# Mutating a nanobody against a muconolactone isomerase domain protein

Target, a bacterial muconolactone isomerase domain-containing protein: MKFLVLWELELARLSVEVVHAVMRMPEYAKKLTDQGKLEKRYHVVGKHGGAWIYDVSSNEELERMLAMAPVYNYSHYEVYPLAEMETPTEIVQPPEGTAQAEQHGE

Starting nanobody (VHH): EVQLVESGGGLVQPGRSLTLSCAASGFTVSTYAVGWYRQAPGKQRELVAAILGGRPAYADSVKGRFTISRDNAKNSIYLQMNSLRPEDTALYYCAAVDVFGNSDEPYWGQGTQVTVSS

Computed backbone of the complex, before any changes:
């Protein structure tokens, strides 16, 4: 199941604790990417935050993954469940190579 | 490519002042958390000061003595260290992290030595 997660740091009170959390975000992101749970990361232009695409098995798993983020307590989060767009299979036959590419969540 | 180059370390007497500089390239400082860490022999690396979104943060041990600042025209971060103590003796590192997780690790400079002794 794919989720678009928009998150932004709340910078009204930068503290040592927030800095420590920010410094650990690459390790968190790498761990989830290696596990296949974090598919893509984008920066949101003009904000201190990201548009991250999670690929997890349930709403409960997503909630755990977000709560594990070092910046969770210092950020605002917006979550958008994503669905695949359905194409009538009888009308379009994809080239042989493209069907395998979709297995990786592109 | 991100590069961080520290300078300004040296040997100073207690109570004196020193300014560290960190020249950054390959990024704009407004999209990164940038700051200073220090590591004394046999101790863990500790945060000294950081800047994110124009806001500073300081370790309690340096509040009121150290000031972090940024020069956007030079893409550089500075640490003004006043009232230096022997306990401030350490290797000082400039560090940067993409707050959005575009890299797999924080970037670190090579470090500059600060020694405070009589």
């Amino acid at each position: 199941m794919k989720f678009l997660v928009l998150w932004e740091l709340e910078l009204a009170r930068l503290s040592v604790e927030v800095v420590h959390a920010v410094m650990r975000m690459p390790e968190y992101a790498k761990k989830l990417t290696d596990q296949g749970k974090l598919e893509k990361r984008y920066h949101v232009v003009g904000k201190h935050g990201g548009a991250w695409i999670y690929d997890v098995s349930s709403n409960e798993e997503l909630e755990r993954m977000l709560a594990m983020a070092p910046v969770y307590n210092y950020s605002h989060y917006e979550v958008y469940p994503l669905a695949e767009m359905e194409t009538p299979t009888e009308i379009v036959q994809p080239p042989e190579g493209t069907a395998q590419a979709e297995q990786h969540g592109e | 490519e991100v590069q961080l180059v520290e300078s300004g370390g040296g040997l100073v007497q207690p109570g004196r002042s020193l300014t560290l500089s960190c020249a950054a390239s390959g990024f704009t400082v407004s999209t990164y958390a940038v700051g200073w860490y220090r590591q004394a022999p046999g101790k863990q690396r500790e945060l000294v000061a950081a800047i994110l979104g124009g806001r500073p943060a300081y370790a309690d041990s340096v509040k009121g003595r150290f000031t972090i600042s940024r020069d956007n025209a030079k893409n550089s971060i500075y640490l003004q260290m006043n009232s230096l103590r022997p306990e401030d003796t350490a290797l000082y590192y400039c560090a940067a992290v993409d707050v959005f997780g575009n890299s797999d690790e924080p970037y670190w400079g090579q470090g500059t030595q600060v020694t405070v002794s009589s």

Numbering runs sequentially along each chain, not by an antibody scheme. All structures and binding outcomes here were computed, and none was measured.

The site included a helical stretch of the target (Val19, Val22, Met23, Pro26), a loop (Leu11 to Ser15), and strand residues such as Trp7, Leu9, Arg41 and His43. The starting nanobody met the helical stretch partly with framework residues and the loop with CDR2, while CDR3 reached from helix to strands. All mutations were in the nanobody, each made on the parent sequence, meaning the best design so far.

## Round 1: Ala33Leu and Pro56Thr

Ala33Leu with Pro56Thr gave a large predicted gain and became the parent sequence. In CDR1, Ala33 had only grazed target Val22, whereas leucine packed against both Val19 and Val22. CDR2 position 56 stayed marginal to target Leu14. Better hydrophobic coverage probably explained the gain, although neither mutation was made alone.

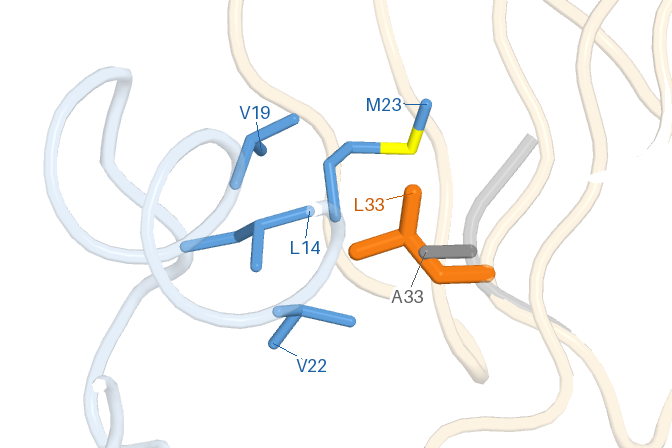
Ala33Leu, with the old side chain gray, the new one orange, and target Leu14, Val19, Val22 and Met23 blue. The close-ups each come from a single predicted structure, whose polar contacts are dashed; a bond that most other predictions lack is treated as absent in the text.

## Round 2: Arg55Gly

Arg55Gly was predicted to destabilize the complex and was dropped. This CDR2 arginine had packed against target Leu11 and Leu14 and hydrogen-bonded to the Leu11 backbone. Glycine left only a faint contact with Leu14, suggesting that the loop needed a side chain against it.

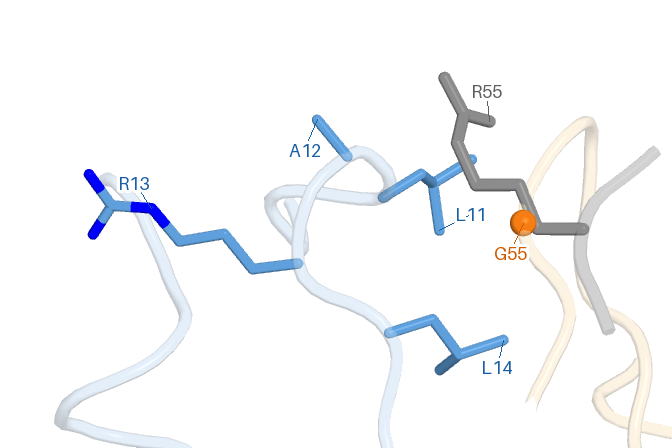
Arg55Gly beside target Leu11, Ala12, Arg13 and Leu14.

## Round 3: Asn102Val and Pro106Ser

Combining Asn102Val and Pro106Ser in CDR3 produced a predicted loss, so neither was kept. Pro106 had rested on target Met23 and Pro26, a nonpolar surface that the small, polar serine hardly reached. Position 102 remained peripheral, making the missing proline the likelier cause, though not an isolated one.

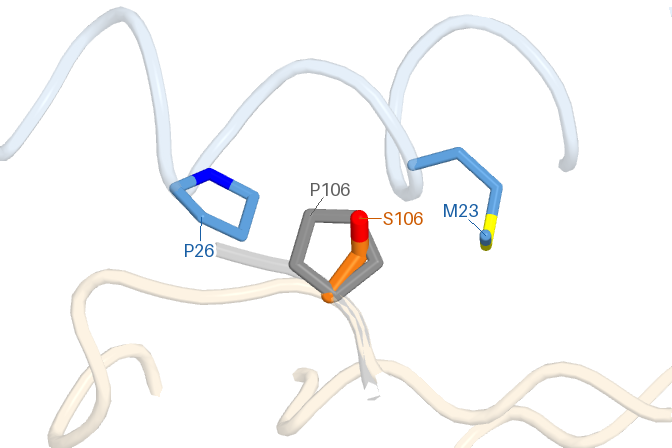
Pro106Ser with target Met23 and Pro26.

## Round 4: Leu33Arg

Leu33Arg was predicted to be severely damaging, and leucine stayed. The variant could not be placed reliably on the target, so its contacts were unknown. Presumably a long, charged side chain was a poor match for target Val19 and Val22.

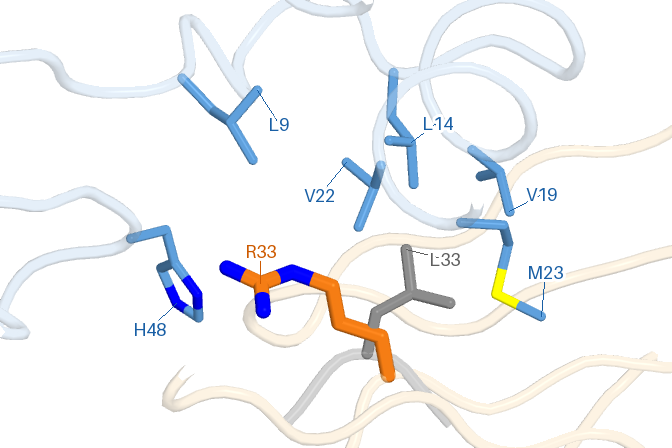
Leu33Arg near target Val19, Val22 and Met23.

## Round 5: Arg55Val and Phe100Lys

A large predicted loss followed Arg55Val with Phe100Lys, and both were discarded. In CDR3, Phe100 had contacted target Trp7, Leu9, His43, His48 and Gly49, with a backbone hydrogen bond to Trp52. Lysine retained only His43. Val55 kept target Leu14 but lost the bond to Leu11, so both mutations may have contributed.

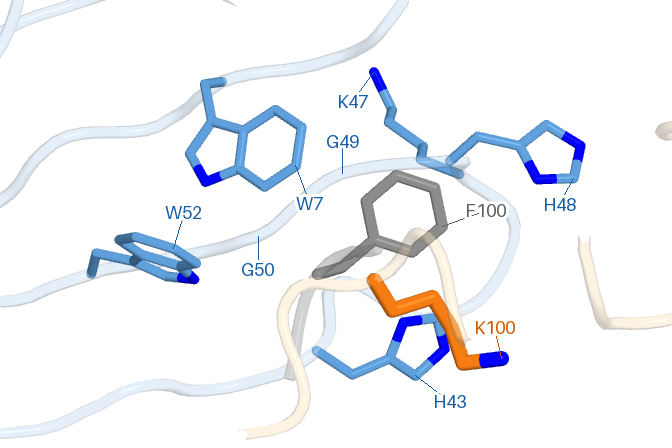
Phe100Lys among target Trp7, His43, His48 and Trp52.

## Round 6: Ala50Leu

Ala50Leu was predicted to destabilize the complex greatly and was rejected. The CDR2 alanine had packed against target Val19, and no trustworthy binding geometry emerged with leucine. Where a methyl group already reached the target, there was probably no room for more.

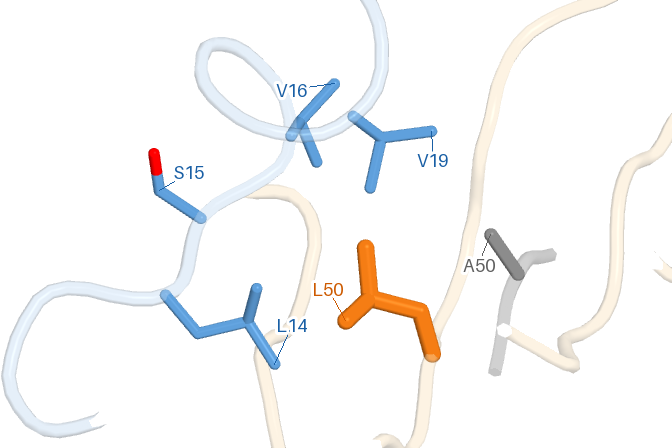
Ala50Leu near target Leu14, Ser15, Val16 and Val19.

## Round 7: Thr56Ser

Thr56Ser was predicted to be tolerated, with essentially no change, and the parent sequence kept threonine. Both residues merely brushed target Leu14, so threonine's extra methyl group apparently mattered little.

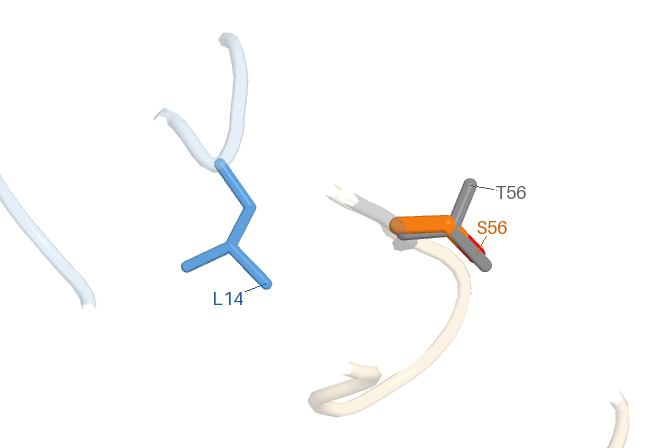
Thr56Ser beside target Leu14.

## Round 8: Val99Pro

Val99Pro was predicted to be advantageous and was carried forward. This CDR3 position kept target Val22 and exchanged Trp7 and Leu9 for Met25, while nanobody Arg55 added a hydrogen bond to the backbone of target Ala12. Proline restricts backbone motion and may have held CDR3 in a suitable shape.

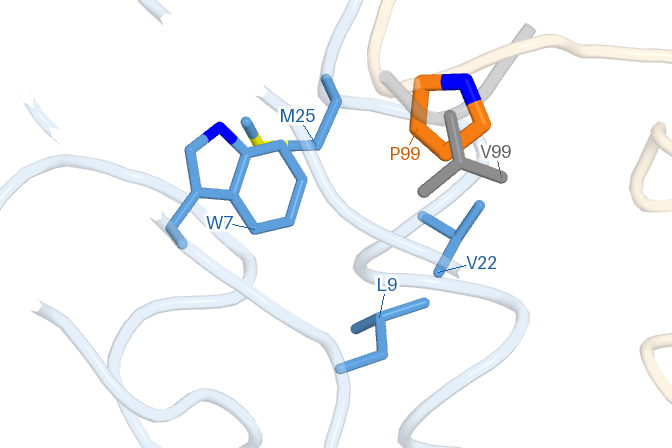
Val99Pro with target Trp7, Leu9, Val22 and Met25.

## Round 9: Arg55Phe

Arg55Phe was predicted to be neutral and was not adopted. The hydrogen bonds to the target backbone at Leu11 and Ala12 disappeared, but the ring lay along Leu11, Ala12, Arg13 and Leu14. Broader packing seemingly offset the lost bonds, which glycine could not have done.

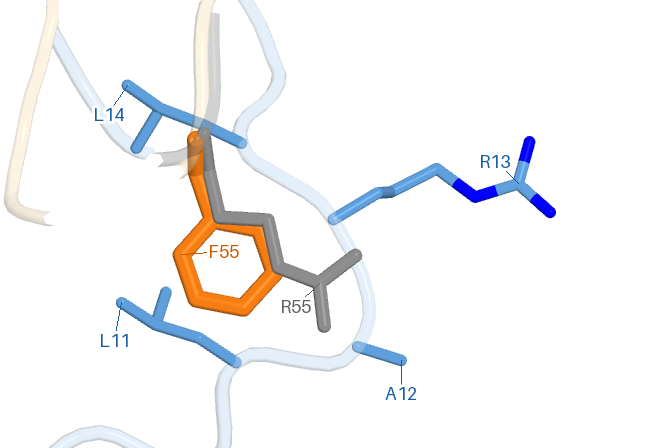
Arg55Phe along target Leu11 to Leu14.

## Round 10: Leu33Ile

Leu33Ile brought a predicted loss, leaving the parent sequence unchanged. Isoleucine kept target Val22 but no longer packed against Val19. The two isomers are similarly hydrophobic, so shape was the likely issue: isoleucine branches closer to the backbone.

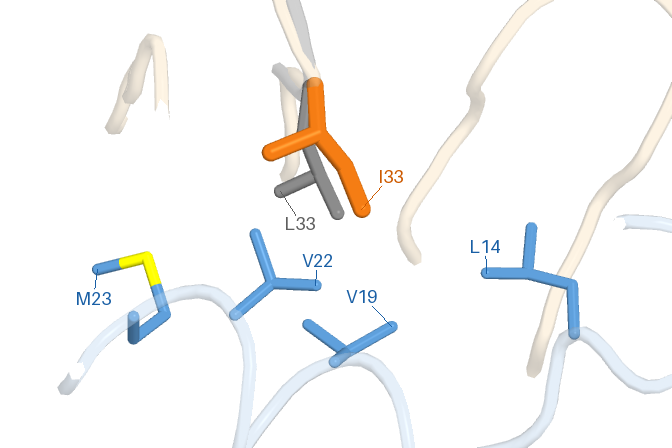
Leu33Ile facing target Val19, Val22 and Met23.

## Round 11: Tyr32Trp and Pro99Val

Together, Tyr32Trp and Pro99Val were predicted to be damaging and were set aside. Neither aromatic residue at CDR1 position 32 made a lasting target contact. Valine gave up proline's packing against target Val22 and Met25 and only skimmed Trp7 and Leu9. This agreed with round 8, although an effect of Trp32 could not be excluded.

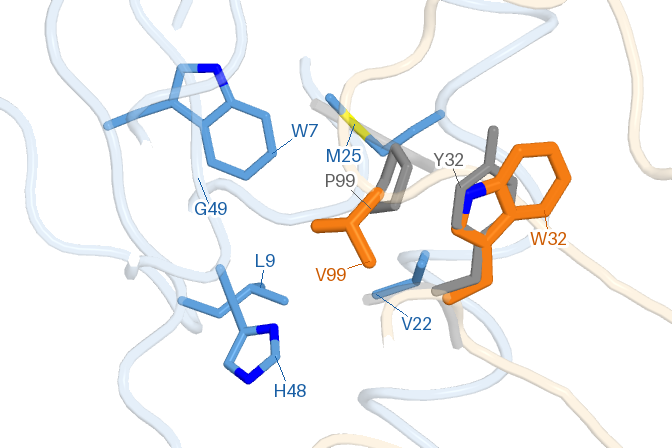
Pro99Val and Tyr32Trp with target Trp7, Leu9, Val22 and Met25.

## Round 12: Phe100Ile

Phe100Ile caused a large predicted loss, so phenylalanine remained. Isoleucine still touched target Trp7, His43, His48 and Gly49, but lost Leu9 and the backbone hydrogen bond to Trp52. Nanobody Pro99 also came away from target Val22 and Met25. The flat ring probably both filled this pocket and seated the neighboring residue.

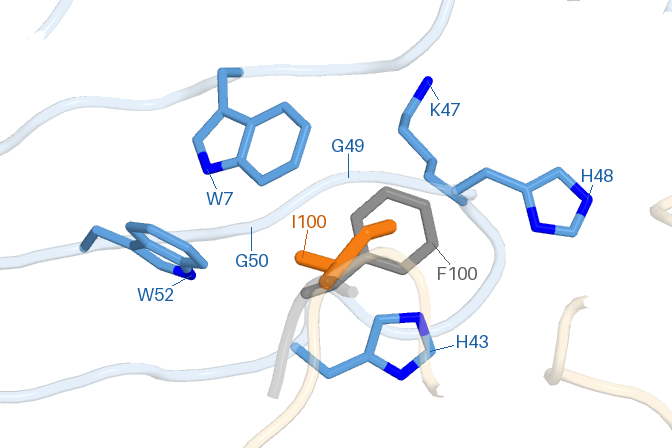
Phe100Ile among target Trp7, His43, His48 and Trp52.

## Round 13: Asp98Gly

Asp98Gly was predicted to destabilize the complex and went no further. The CDR3 aspartate had hydrogen-bonded to target His43, whereas glycine made no persistent contact. Packing by nanobody Pro99 and Phe100 shifted too, perhaps because glycine loosened the loop.

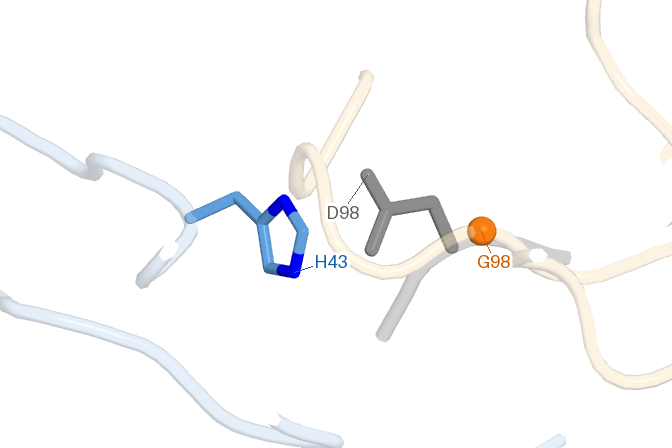
Asp98Gly beside target His43.

## Round 14: Pro99Asn and Glu105Tyr

The pair Pro99Asn and Glu105Tyr gave a predicted loss and was not retained. Polar Asn99 kept target Met25 but lost Val22. Further along CDR3, position 105 traded a glancing contact with target Pro26 for packing against Lys30. Losing proline again was a plausible cause, but the two effects were not separated.

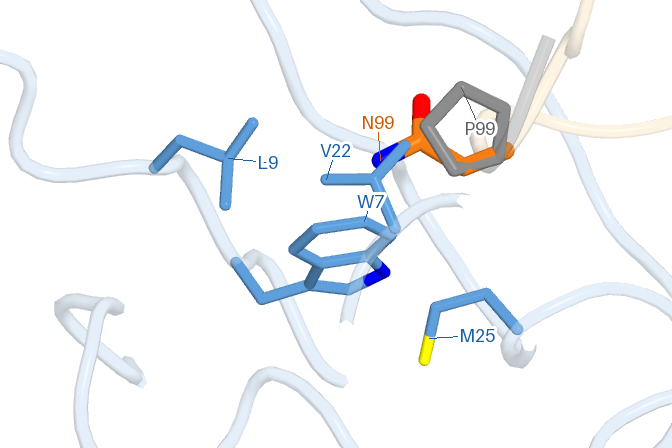
Pro99Asn with target Trp7, Leu9, Val22 and Met25.

## Round 15: Arg55Phe and Ser103Glu

Arg55Phe with Ser103Glu was predicted to be tolerated without benefit, and the parent sequence stood. Phe55 again covered target Leu11 to Leu14. CDR3 position 103 bonded to target Arg41 through its own backbone before and after, which may explain why its side chain seemed unimportant.

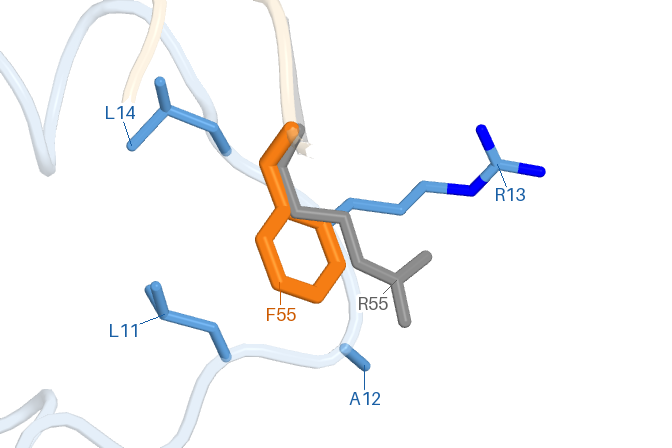
Arg55Phe beside target Leu11, Ala12, Arg13 and Leu14.

## Round 16: Asp98Arg

Asp98Arg was predicted to stabilize the complex and entered the parent sequence. Arginine preserved the hydrogen bond to target His43 and also packed against that residue. Elsewhere, nanobody Leu33 gained target Met23 and framework Leu47 gained target His20, while some CDR3 contacts rearranged. The benefit may therefore have come partly from better seating on the helix.

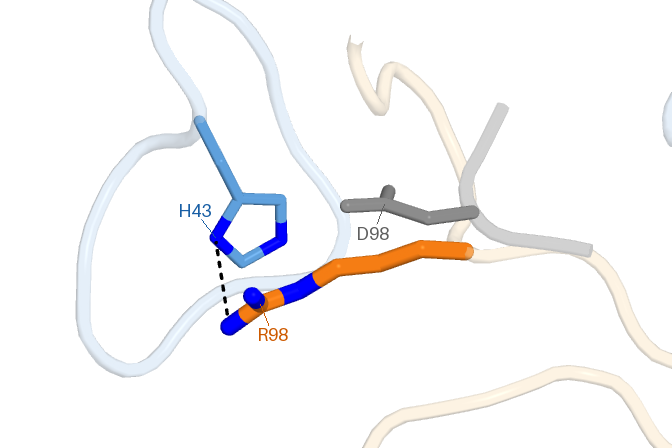
Asp98Arg beside target His43.

## Round 17: Arg98Tyr

With Arg98Tyr came a predicted loss, and arginine was kept. Tyrosine likewise bonded to and packed against target His43, so the local contacts did not explain the result. The helix contacts gained in round 16, to target Met23 and His20, disappeared, suggesting an indirect effect.

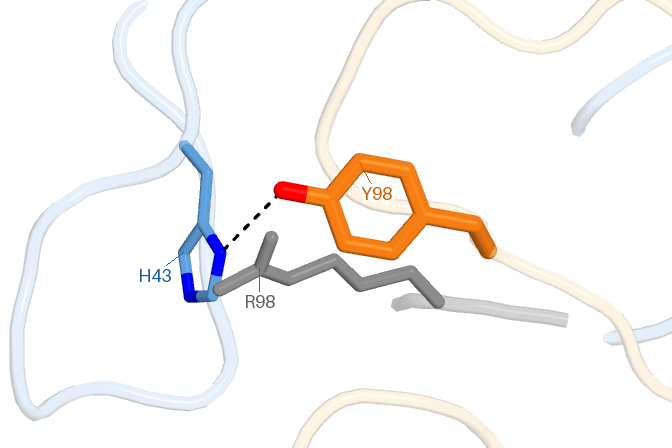
Arg98Tyr beside target His43.

## Round 18: Leu52Val and Pro99Phe

Leu52Val with Pro99Phe was predicted to be strongly damaging and was rejected. CDR2 Val52 kept leucine's contacts with target Leu11, Leu14 and His48, and Phe99 added Gly49 to proline's Leu9, Val22 and His48. However, nanobody Leu33 lost target Met23, Leu47 lost target His20, and Arg55 lost its bond to target Leu11. The bulky ring may have displaced the nanobody, though Val52 could have shared the blame.

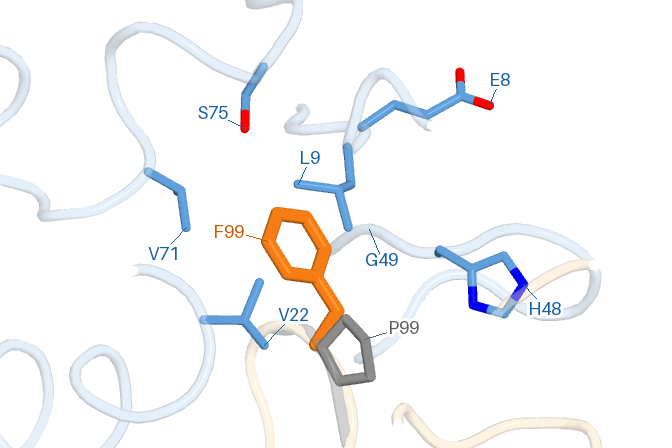
Pro99Phe among target Leu9, Val22, His48 and Gly49.

## The best design and what this target wants

The best design came from round 16 and carried Ala33Leu, Pro56Thr, Asp98Arg and Val99Pro, for a large predicted gain over the start and a confidently modelled interface.

Its sequence: EVQLVESGGGLVQPGRSLTLSCAASGFTVSTYLVGWYRQAPGKQRELVAAILGGRTAYADSVKGRFTISRDNAKNSIYLQMNSLRPEDTALYYCAAVRPFGNSDEPYWGQGTQVTVSS

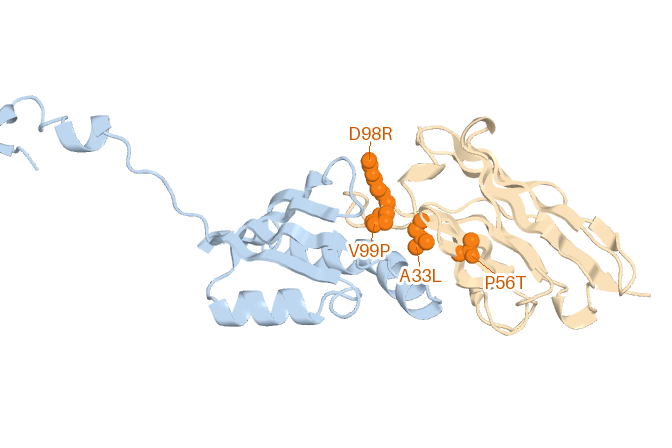
The final complex, with the target pale blue, the nanobody pale orange and side chains differing from the start as orange spheres.

The predictions favored closely fitted hydrophobic residues against target Val19, Val22 and Met23: leucine at nanobody position 33, a small alanine at 50, and probably proline at 106. Framework Tyr37, Leu47 and Trp108 also covered the helix but were never varied.

In CDR3, they favored phenylalanine at 100 in the pocket around target Trp7, Leu9 and His48, proline at 99, and arginine at 98 against target His43. Target Arg41 was held by the backbone of nanobody residues 101 to 103 and a salt bridge from Asp104. The target loop accepted either arginine or phenylalanine at 55, and position 56 took threonine or serine.

The predictions argued against charge or beta-branching at 33, extra bulk at 50, glycine at 55 or 98, and giving up the rings at 99 or 100.